A helical minibinder against a pentapeptide repeat protein

The target is a pentapeptide repeat-containing protein from a Chloroflexota bacterium: MIDSKKIIYKGKKAVDEWITNHPDQRLDLSNLRFDKYDFKGWRLSRSIFNNASFIDCNFSEADISEISALNTNFSGCDFNNASLNRSNFSGSNCTGADFTNAWLYRCNFSGADLSNANFHLATTHKVKWPNDIILK

The starting binder has 86 residues: DELKRLLKLAEKLYKKFGPKLPGHIEAGFRTLIEVAAAENLDDAKALAKQLAQSLAQSKSPGVKEMRKDENHDSLVKAAKKVASSQ

Computed backbone of the complex, before any changes:
């Protein structure tokens, strides 16, 4: 029996097929660790990232919308042009992350660490910010 | 109205090209369709603006193929009209 967590290591095509064949399930990446992995353009919507670590990973142009990423480490990640719409990043470590041009519609960053994160040209409509900080 | 026109065009192109699109653009279509179907103009304006920008910037083969479809320019025009509506 193949654990759904192992599908992520089989590559983008395998993940796409798994999600297509399991429309009522969420891909579970919880508690996994990724270092410098390339997820550019991947389709990971609605996935569960809780308590995982994605240090210096590339999520540029990815679909990570509607994910649960509670207490997840994304330090140094590239989210350039990614879709994070309606995603929950509560308590996450996003230090040094690059959200340039990202879609952040209704994204929840409550309790997140956004130190040195870049939000240049991001769509921040209805974002819930940590401590109501106004970003430049 | 322009929001209903945008919704119809987005649904048509998403049905035809969705599997070929990069993740962020596919997600953008899905979210815009949901918000437009709910007639939430304020949210639709923000999402339509971002979709038009993402489509213009993309170099993906799927988006290049979609640009050849007769409805693509109509979608972009409708998105820009919704984004700038007063």
């Amino acid at each position: 029996m193949i654990d759904s967590k192992k599908i992520i290591y089989k590559g983008k095509k395998a993940v796409d097929e798994w999600i297509t064949n399991h429309p009522d399930q969420r891909l579970d990446l919880s508690n996994l660790r990724f270092d410098k992995y390339d997820f550019k353009g991947w389709r990971l919507s609605r996935s569960i990232f809780n308590n995982a670590s994605f240090i210096d990973c590339n999520f540029s142009e990815a679909d990570i919308s509607e994910i649960s990423a509670l207490n997840t480490n994304f330090s140094g990640c590239d989210f350039n042009n990614a879709s994070l719409n309606r995603s929950n990043f509560s308590g996450s470590n996003c230090t040094g992350a690059d959200f340039t041009n990202a879609w952040l519609y209704r994204c929840n960053f409550s309790g997140a660490d956004l130190s040195n994160a870049n939000f240049h040209l991001a769509t921040t409509h209805k974002v819930k910010w940590p401590n109501d900080i106004i970003l430049k | 109205d322009e929001l209903k026109r945008l919704l119809k065009l987005a649904e048509k192109l998403y049905k035809k090209f969705g599997p070929k699109l990069p993740g962020h653009i596919e997600a953008g279509f899905r979210t815009l369709i949901e918000v437009a179907a709910a007639e939430n103009l304020d949210d639709a304006k923000a999402l339509a603006k971002q979709l038009a920008q993402s489509l213009a910037q993309s170099k993906s083969p799927g988006v290049k193929e979609m640009r050849k479809d007769e409805n693509h320019d109509s979608l972009v025009k409708a998105a820009k009209k919704v984004a700038s509506s007063q």

The site lies in the target's loops, where the aromatic Trp103 and Tyr105 are accompanied by acidic Glu61 and Asp63 and basic Arg43, Arg86, Arg106 and Lys126. The binder's second helix pairs charges with target Arg43, Asp63 and Arg86, while its third helix covers the aromatic rings and reaches target Arg106, His125 and Lys126. All structures and binding changes described here are computed by a model, not measured.

The first design combines Ala27Arg in the second helix with Leu51Phe in the third, and scores far below the starting binder, which remains the current lead. Arg27 rests against target Asp63, as alanine does, and also reaches Ser83, while Phe51 stays on target Trp103. Binder Pro19 and Arg30, however, lose hydrogen bonds. The added bulk may disturb neighbouring contacts, though either edit could be responsible.

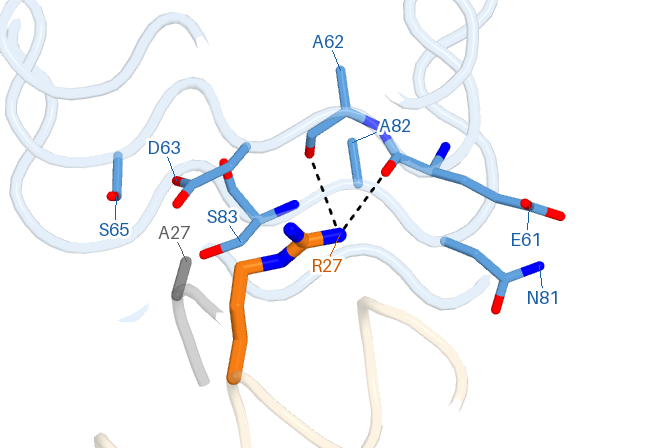
Ala27Arg beside target Asp63, Ser65 and Ser83, with the old side chain gray, the new one orange and target residues blue. In every panel, a dashed line is a polar contact in that particular model; the text counts only contacts that most of the models share.

Leu21Tyr, in the loop before the second helix, and Glu34Asp, within that helix, together leave predicted binding about the same. Position 21 gives up its backbone hydrogen bond to target Arg43. The shorter Asp34 loses a salt bridge to target Arg86 but also escapes the like charge of Glu66. The binder shifts, and new contacts from its Pro22 and Gly23 may offset the losses. Neither edit is kept.

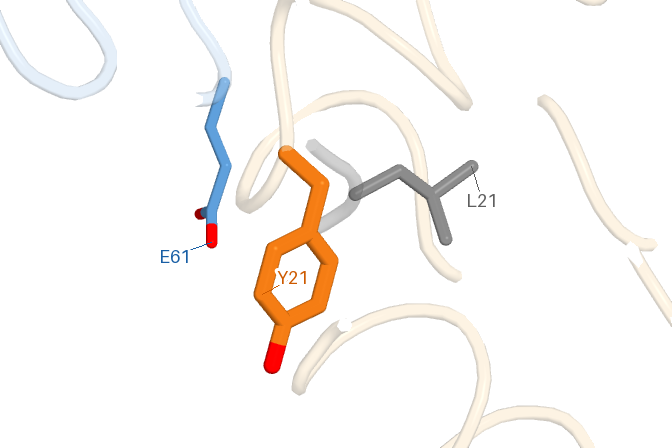
Leu21Tyr near target Glu61, with the old binder laid onto the new pose.

Ser54Lys with Gln57Asn, both in the third helix, is expected to reduce affinity sharply, and the pair is dropped. Serine's hydrogen bond to target Trp103 gives way to a lysine that lies against the ring and bonds to Asn81 and the Asn101 backbone. Position 57 loses its marginal contacts. The lysine's new bonds apparently fail to repay the contacts lost by binder Pro19, His24 and Glu26.

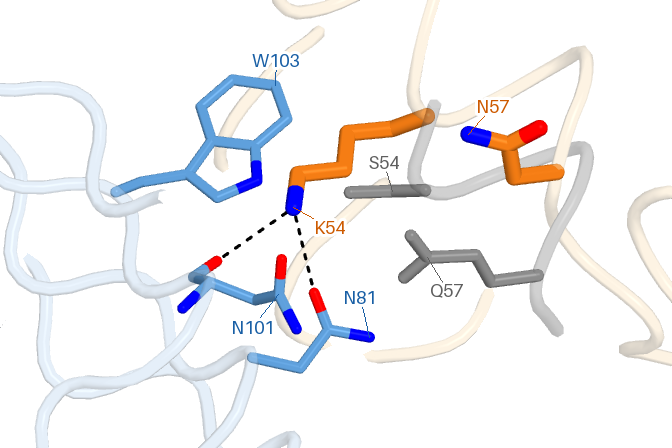
Ser54Lys and Gln57Asn with target Asn81, Asn101 and Trp103.

For Asp43Glu with Gln57Glu, also in the third helix, the predicted effect is strongly negative, so the current lead stands. Binder Glu43 keeps the salt bridges to target Arg106 and Lys126 but loses the hydrogen bond to His125, which also parts from binder Asp42 and Ala46. Glu57 only grazes target Asn81. An extra methylene may be too much for this polar network, although its effect is not isolated.

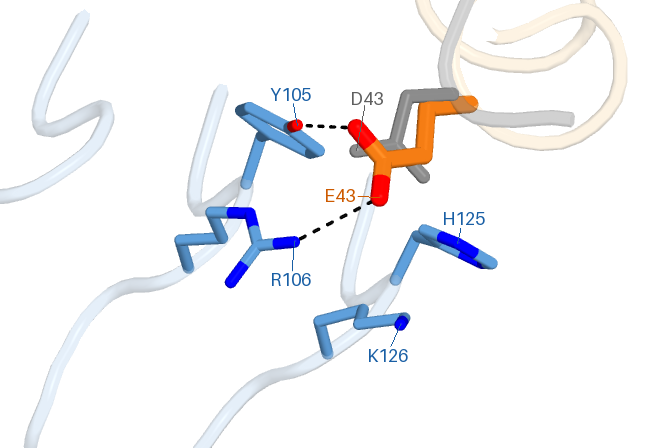
Asp43Glu among target Tyr105, Arg106, His125 and Lys126.

A design carrying Gln50Trp and Gln57Asn scores far below the current lead and is discarded. In the third helix, Gln50 both touches and hydrogen-bonds to target Thr123. Tryptophan retains the contacts with target Asn101 and Trp103 but abandons Thr123. The second helix also loses its packing on target Tyr105 and its salt bridge to Arg43, suggesting that the large ring unsettles the wider fit.

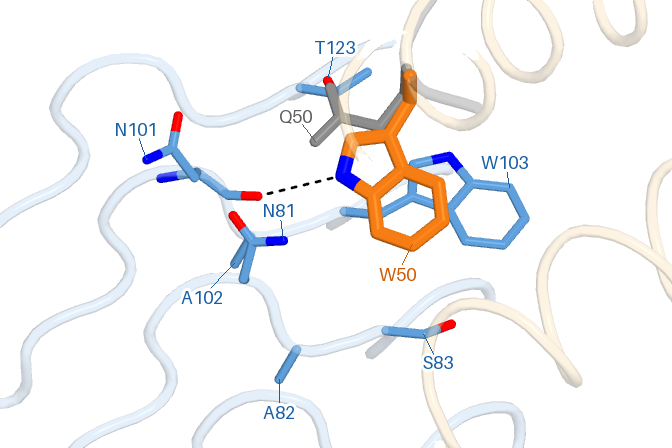
Gln50Trp with target residues including Asn101, Trp103 and Thr123.

Ala27Val and Ala46Lys together are expected to hurt badly and are not retained. The two alanines sit against target Asp63 and His125, respectively. Larger side chains may not fit there, but this variant cannot be placed reliably on the target, so its contacts offer no explanation.

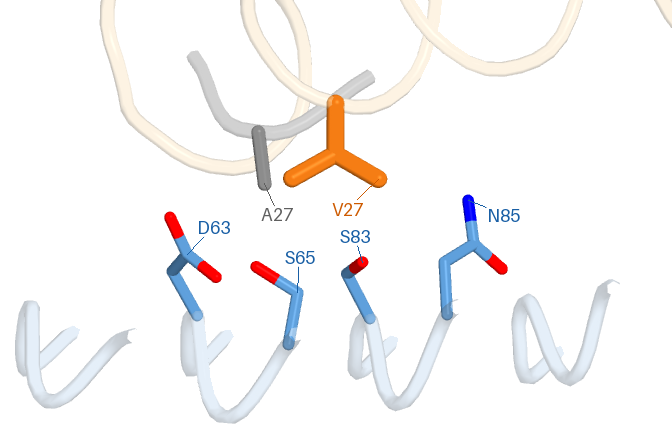
Ala27Val with target Asp63, Ser65, Ser83 and Asn85.

Pairing Glu26Ile in the second helix with Leu47Tyr in the third has a large negative predicted effect, and both are set aside. Isoleucine still touches target Arg43 but cannot form glutamate's salt bridge. Leu47 spans target Trp103 and Tyr105, whereas tyrosine leaves Trp103, meets Asn85 and hydrogen-bonds to Arg86. The lost charge pair, the lost nonpolar contact or both could account for the decline.

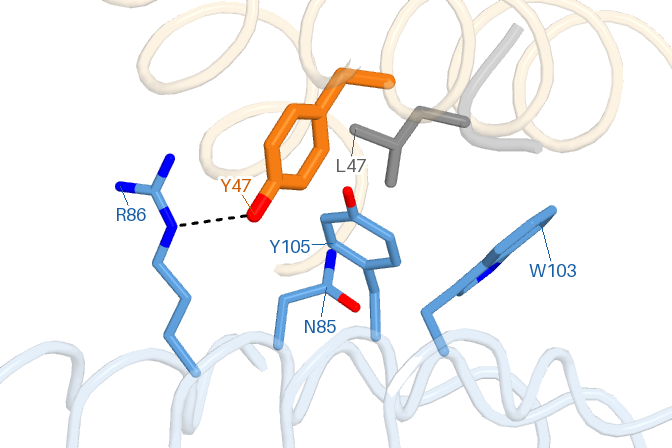
Leu47Tyr among target Asn85, Arg86, Trp103 and Tyr105.

Pro19Lys, in the first helix, scores level with the current lead and is not adopted. A backbone hydrogen bond to target Arg43 fades to a glancing contact, and binder Glu26 stops packing against that arginine. Both interactions therefore seem dispensable.

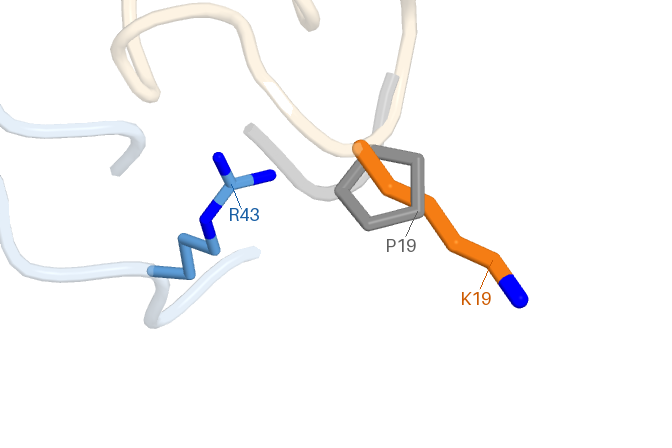
Pro19Lys beside target Arg43.

With Leu51Met, the predicted effect is neutral, and leucine stays. Methionine lies against target Trp103 just as leucine does, consistent with one medium-sized nonpolar side chain standing in for another.

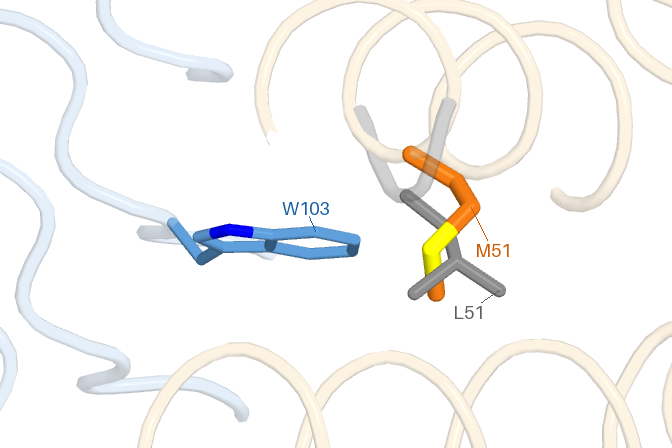
Leu51Met beside target Trp103.

Leu51Lys, at the same position, is expected to reduce affinity greatly and is rejected. No dependable binding arrangement emerges. Given that methionine is tolerated, a likely cause is the cost of stripping water from a charged group to place it against target Trp103.

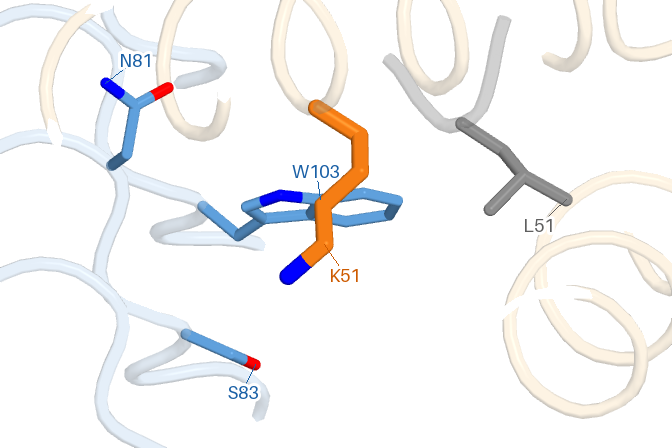
Leu51Lys near target Asn81, Ser83 and Trp103, with the variant laid onto the earlier design's pose.

Leu21Asp with Gln50Val scores below the current lead, and neither edit goes forward. Position 21 loses its backbone bond to target Arg43, and the binder shifts. Valine touches target Thr123 but lacks glutamine's hydrogen bonds and its contact with Trp103. Because a similar shift is tolerated in the design containing Leu21Tyr, suspicion falls on position 50, though the charge of Asp21 may also matter.

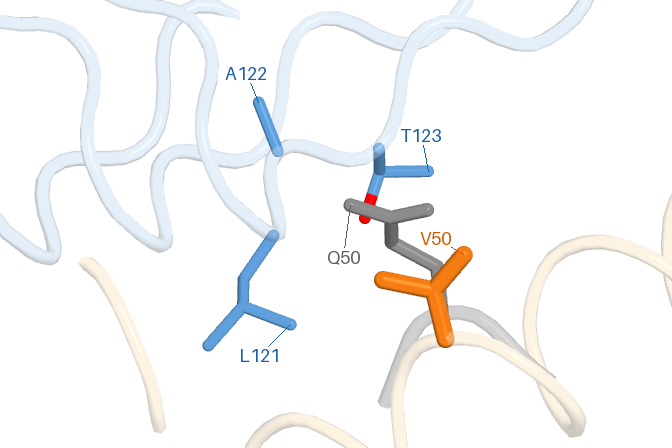
Gln50Val near target Leu121, Ala122 and Thr123, with the old binder laid onto the new pose.

Gln53Arg, in the third helix, is expected to enhance affinity, and this design becomes the current lead. Glutamine makes no lasting contact here, while the longer arginine donates a hydrogen bond to the backbone of target Leu121. The benefit probably comes from adding an anchor without sacrificing existing contacts.

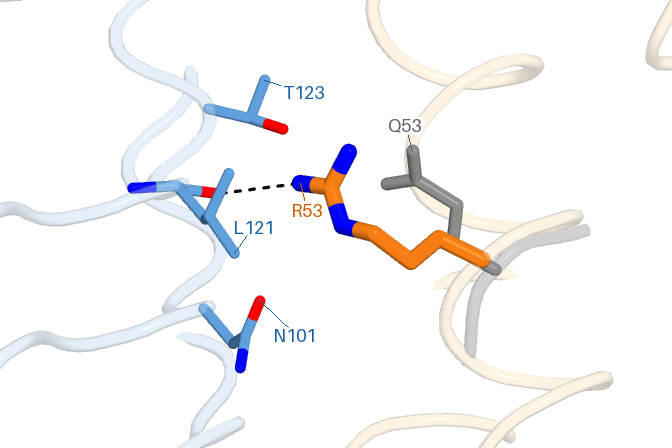
Gln53Arg with target Asn101, Leu121 and Thr123.

Adding Gly23Lys and Ala27Asn to the second helix has a positive predicted effect, and both join Arg53 in the current lead. Gly23 only brushes the target in the preceding lead; lysine forms a salt bridge with target Asp16, though it also lies against the like-charged Arg43. Asn27 keeps alanine's contact with target Asp63 and adds hydrogen bonds to Ser65, Ser83 and Asn85. Together these gains appear to outweigh the backbone bonds lost by binder Pro19, Leu21 and His24.

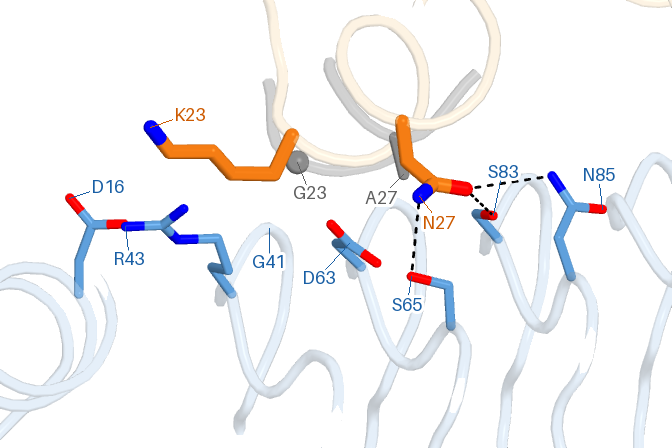
Ala27Asn and Gly23Lys with target Asp16, Arg43, Asp63, Ser65, Ser83 and Asn85.

Lys23Ala and Asn27Ser change the same positions, giving a design that scores above the current lead and replaces it. Alanine gives up the bridge to target Asp16 but removes the positive charge beside Arg43, fitting against that residue and Asp63. Serine hydrogen-bonds to target Asp63, Ser65 and Ser83. Binder Leu21 regains its backbone bond, and Glu26 and Arg30 recover salt bridges. The smaller pair plausibly lets the helix settle while still satisfying the target's polar groups.

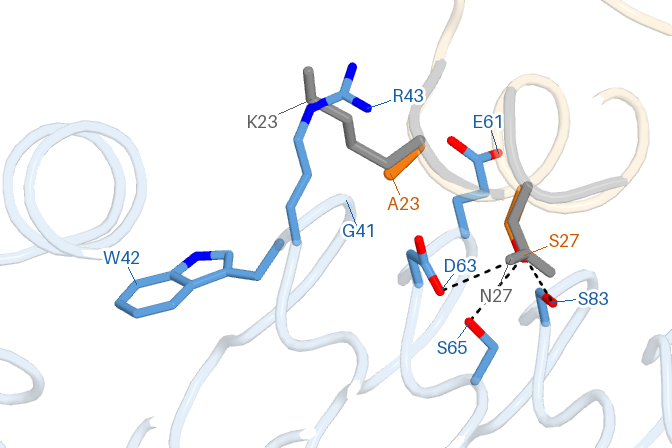
Asn27Ser and Lys23Ala with target Arg43, Asp63, Ser65 and Ser83.

Asp42His, in the third helix, is expected neither to help nor to hurt, so aspartate remains. A hydrogen bond to target His125 is exchanged for packing against it, apparently an even trade.

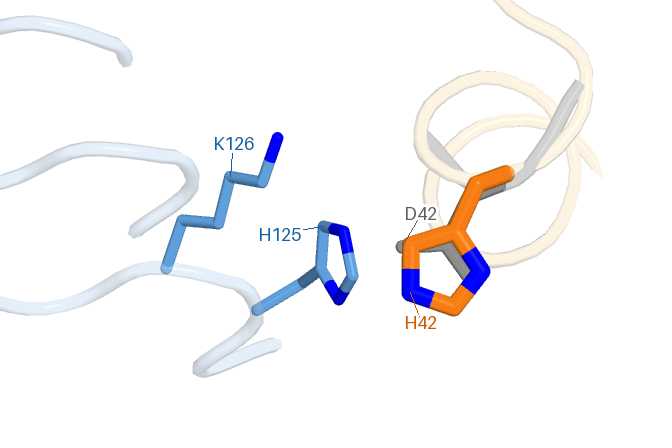
Asp42His near target His125 and Lys126.

Ala23Glu and Gly28Val, both in the second helix, score far below the current lead and are left out. Glutamate forms a salt bridge with target Lys12 but comes close to the acidic Asp16 and Asp63. Valine presses on target Trp103, which glycine scarcely reaches. Meanwhile, binder Leu21, Glu26 and Thr31 lose polar contacts. Repulsion, crowding or both may be at work.

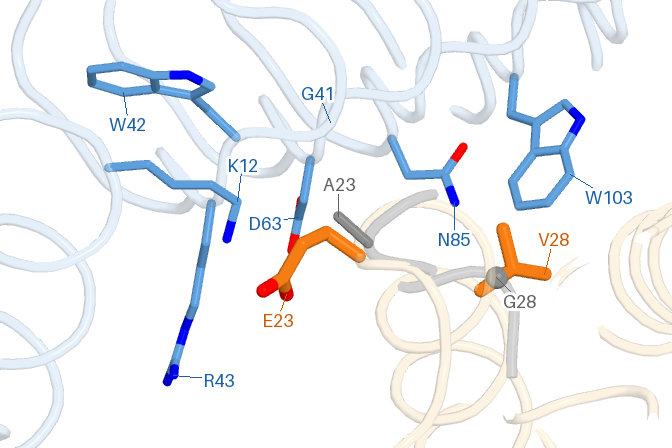
Ala23Glu and Gly28Val with target Lys12, Arg43, Asp63 and Trp103.

The best design overall carries Gly23Ala, Ala27Ser and Gln53Arg, has a confidently predicted interface and scores far above the start: DELKRLLKLAEKLYKKFGPKLPAHIESGFRTLIEVAAAENLDDAKALAKQLARSLAQSKSPGVKEMRKDENHDSLVKAAKKVASSQ

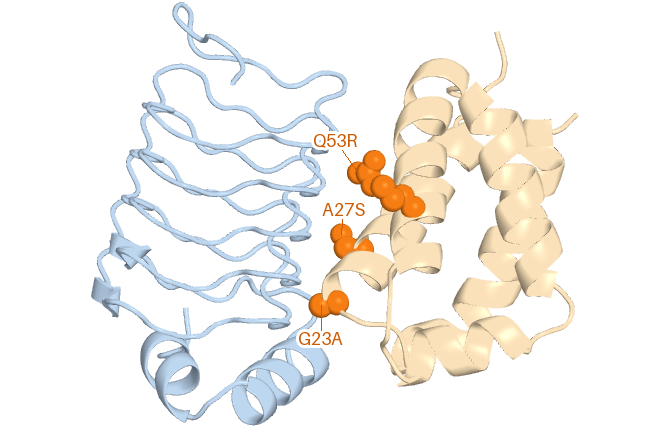
The whole final complex, with the target pale blue, the binder pale orange and the side chains of binder Ala23, Ser27 and Arg53 as orange spheres.

The predictions favor a binder whose second helix presents small residues at the target's polar patch: alanine at 23 and a compact hydrogen-bonding serine at 27, supported as a pair. Around them, binder Glu26 and Arg30 complement target Arg43 and Asp63, and His24 rests on target Glu61, Asn81 and Ala82. On the third helix, the favored arrangement has leucine at 47 and leucine or methionine at 51 covering target Trp103, a short aspartate at 43 meeting target Arg106, His125 and Lys126, glutamine at 50 bonding to target Thr123, and arginine at 53 reaching the backbone of target Leu121.

Binder positions 19 and 42 appear more forgiving. Lysine at 51 is the clearest thing to avoid. On the less direct evidence of paired edits, the predictions also disfavor an acid at 23, arginine or valine at 27, and added bulk at 28, 43, 46, 47, 50 or 54, where new contacts often come at the expense of established ones.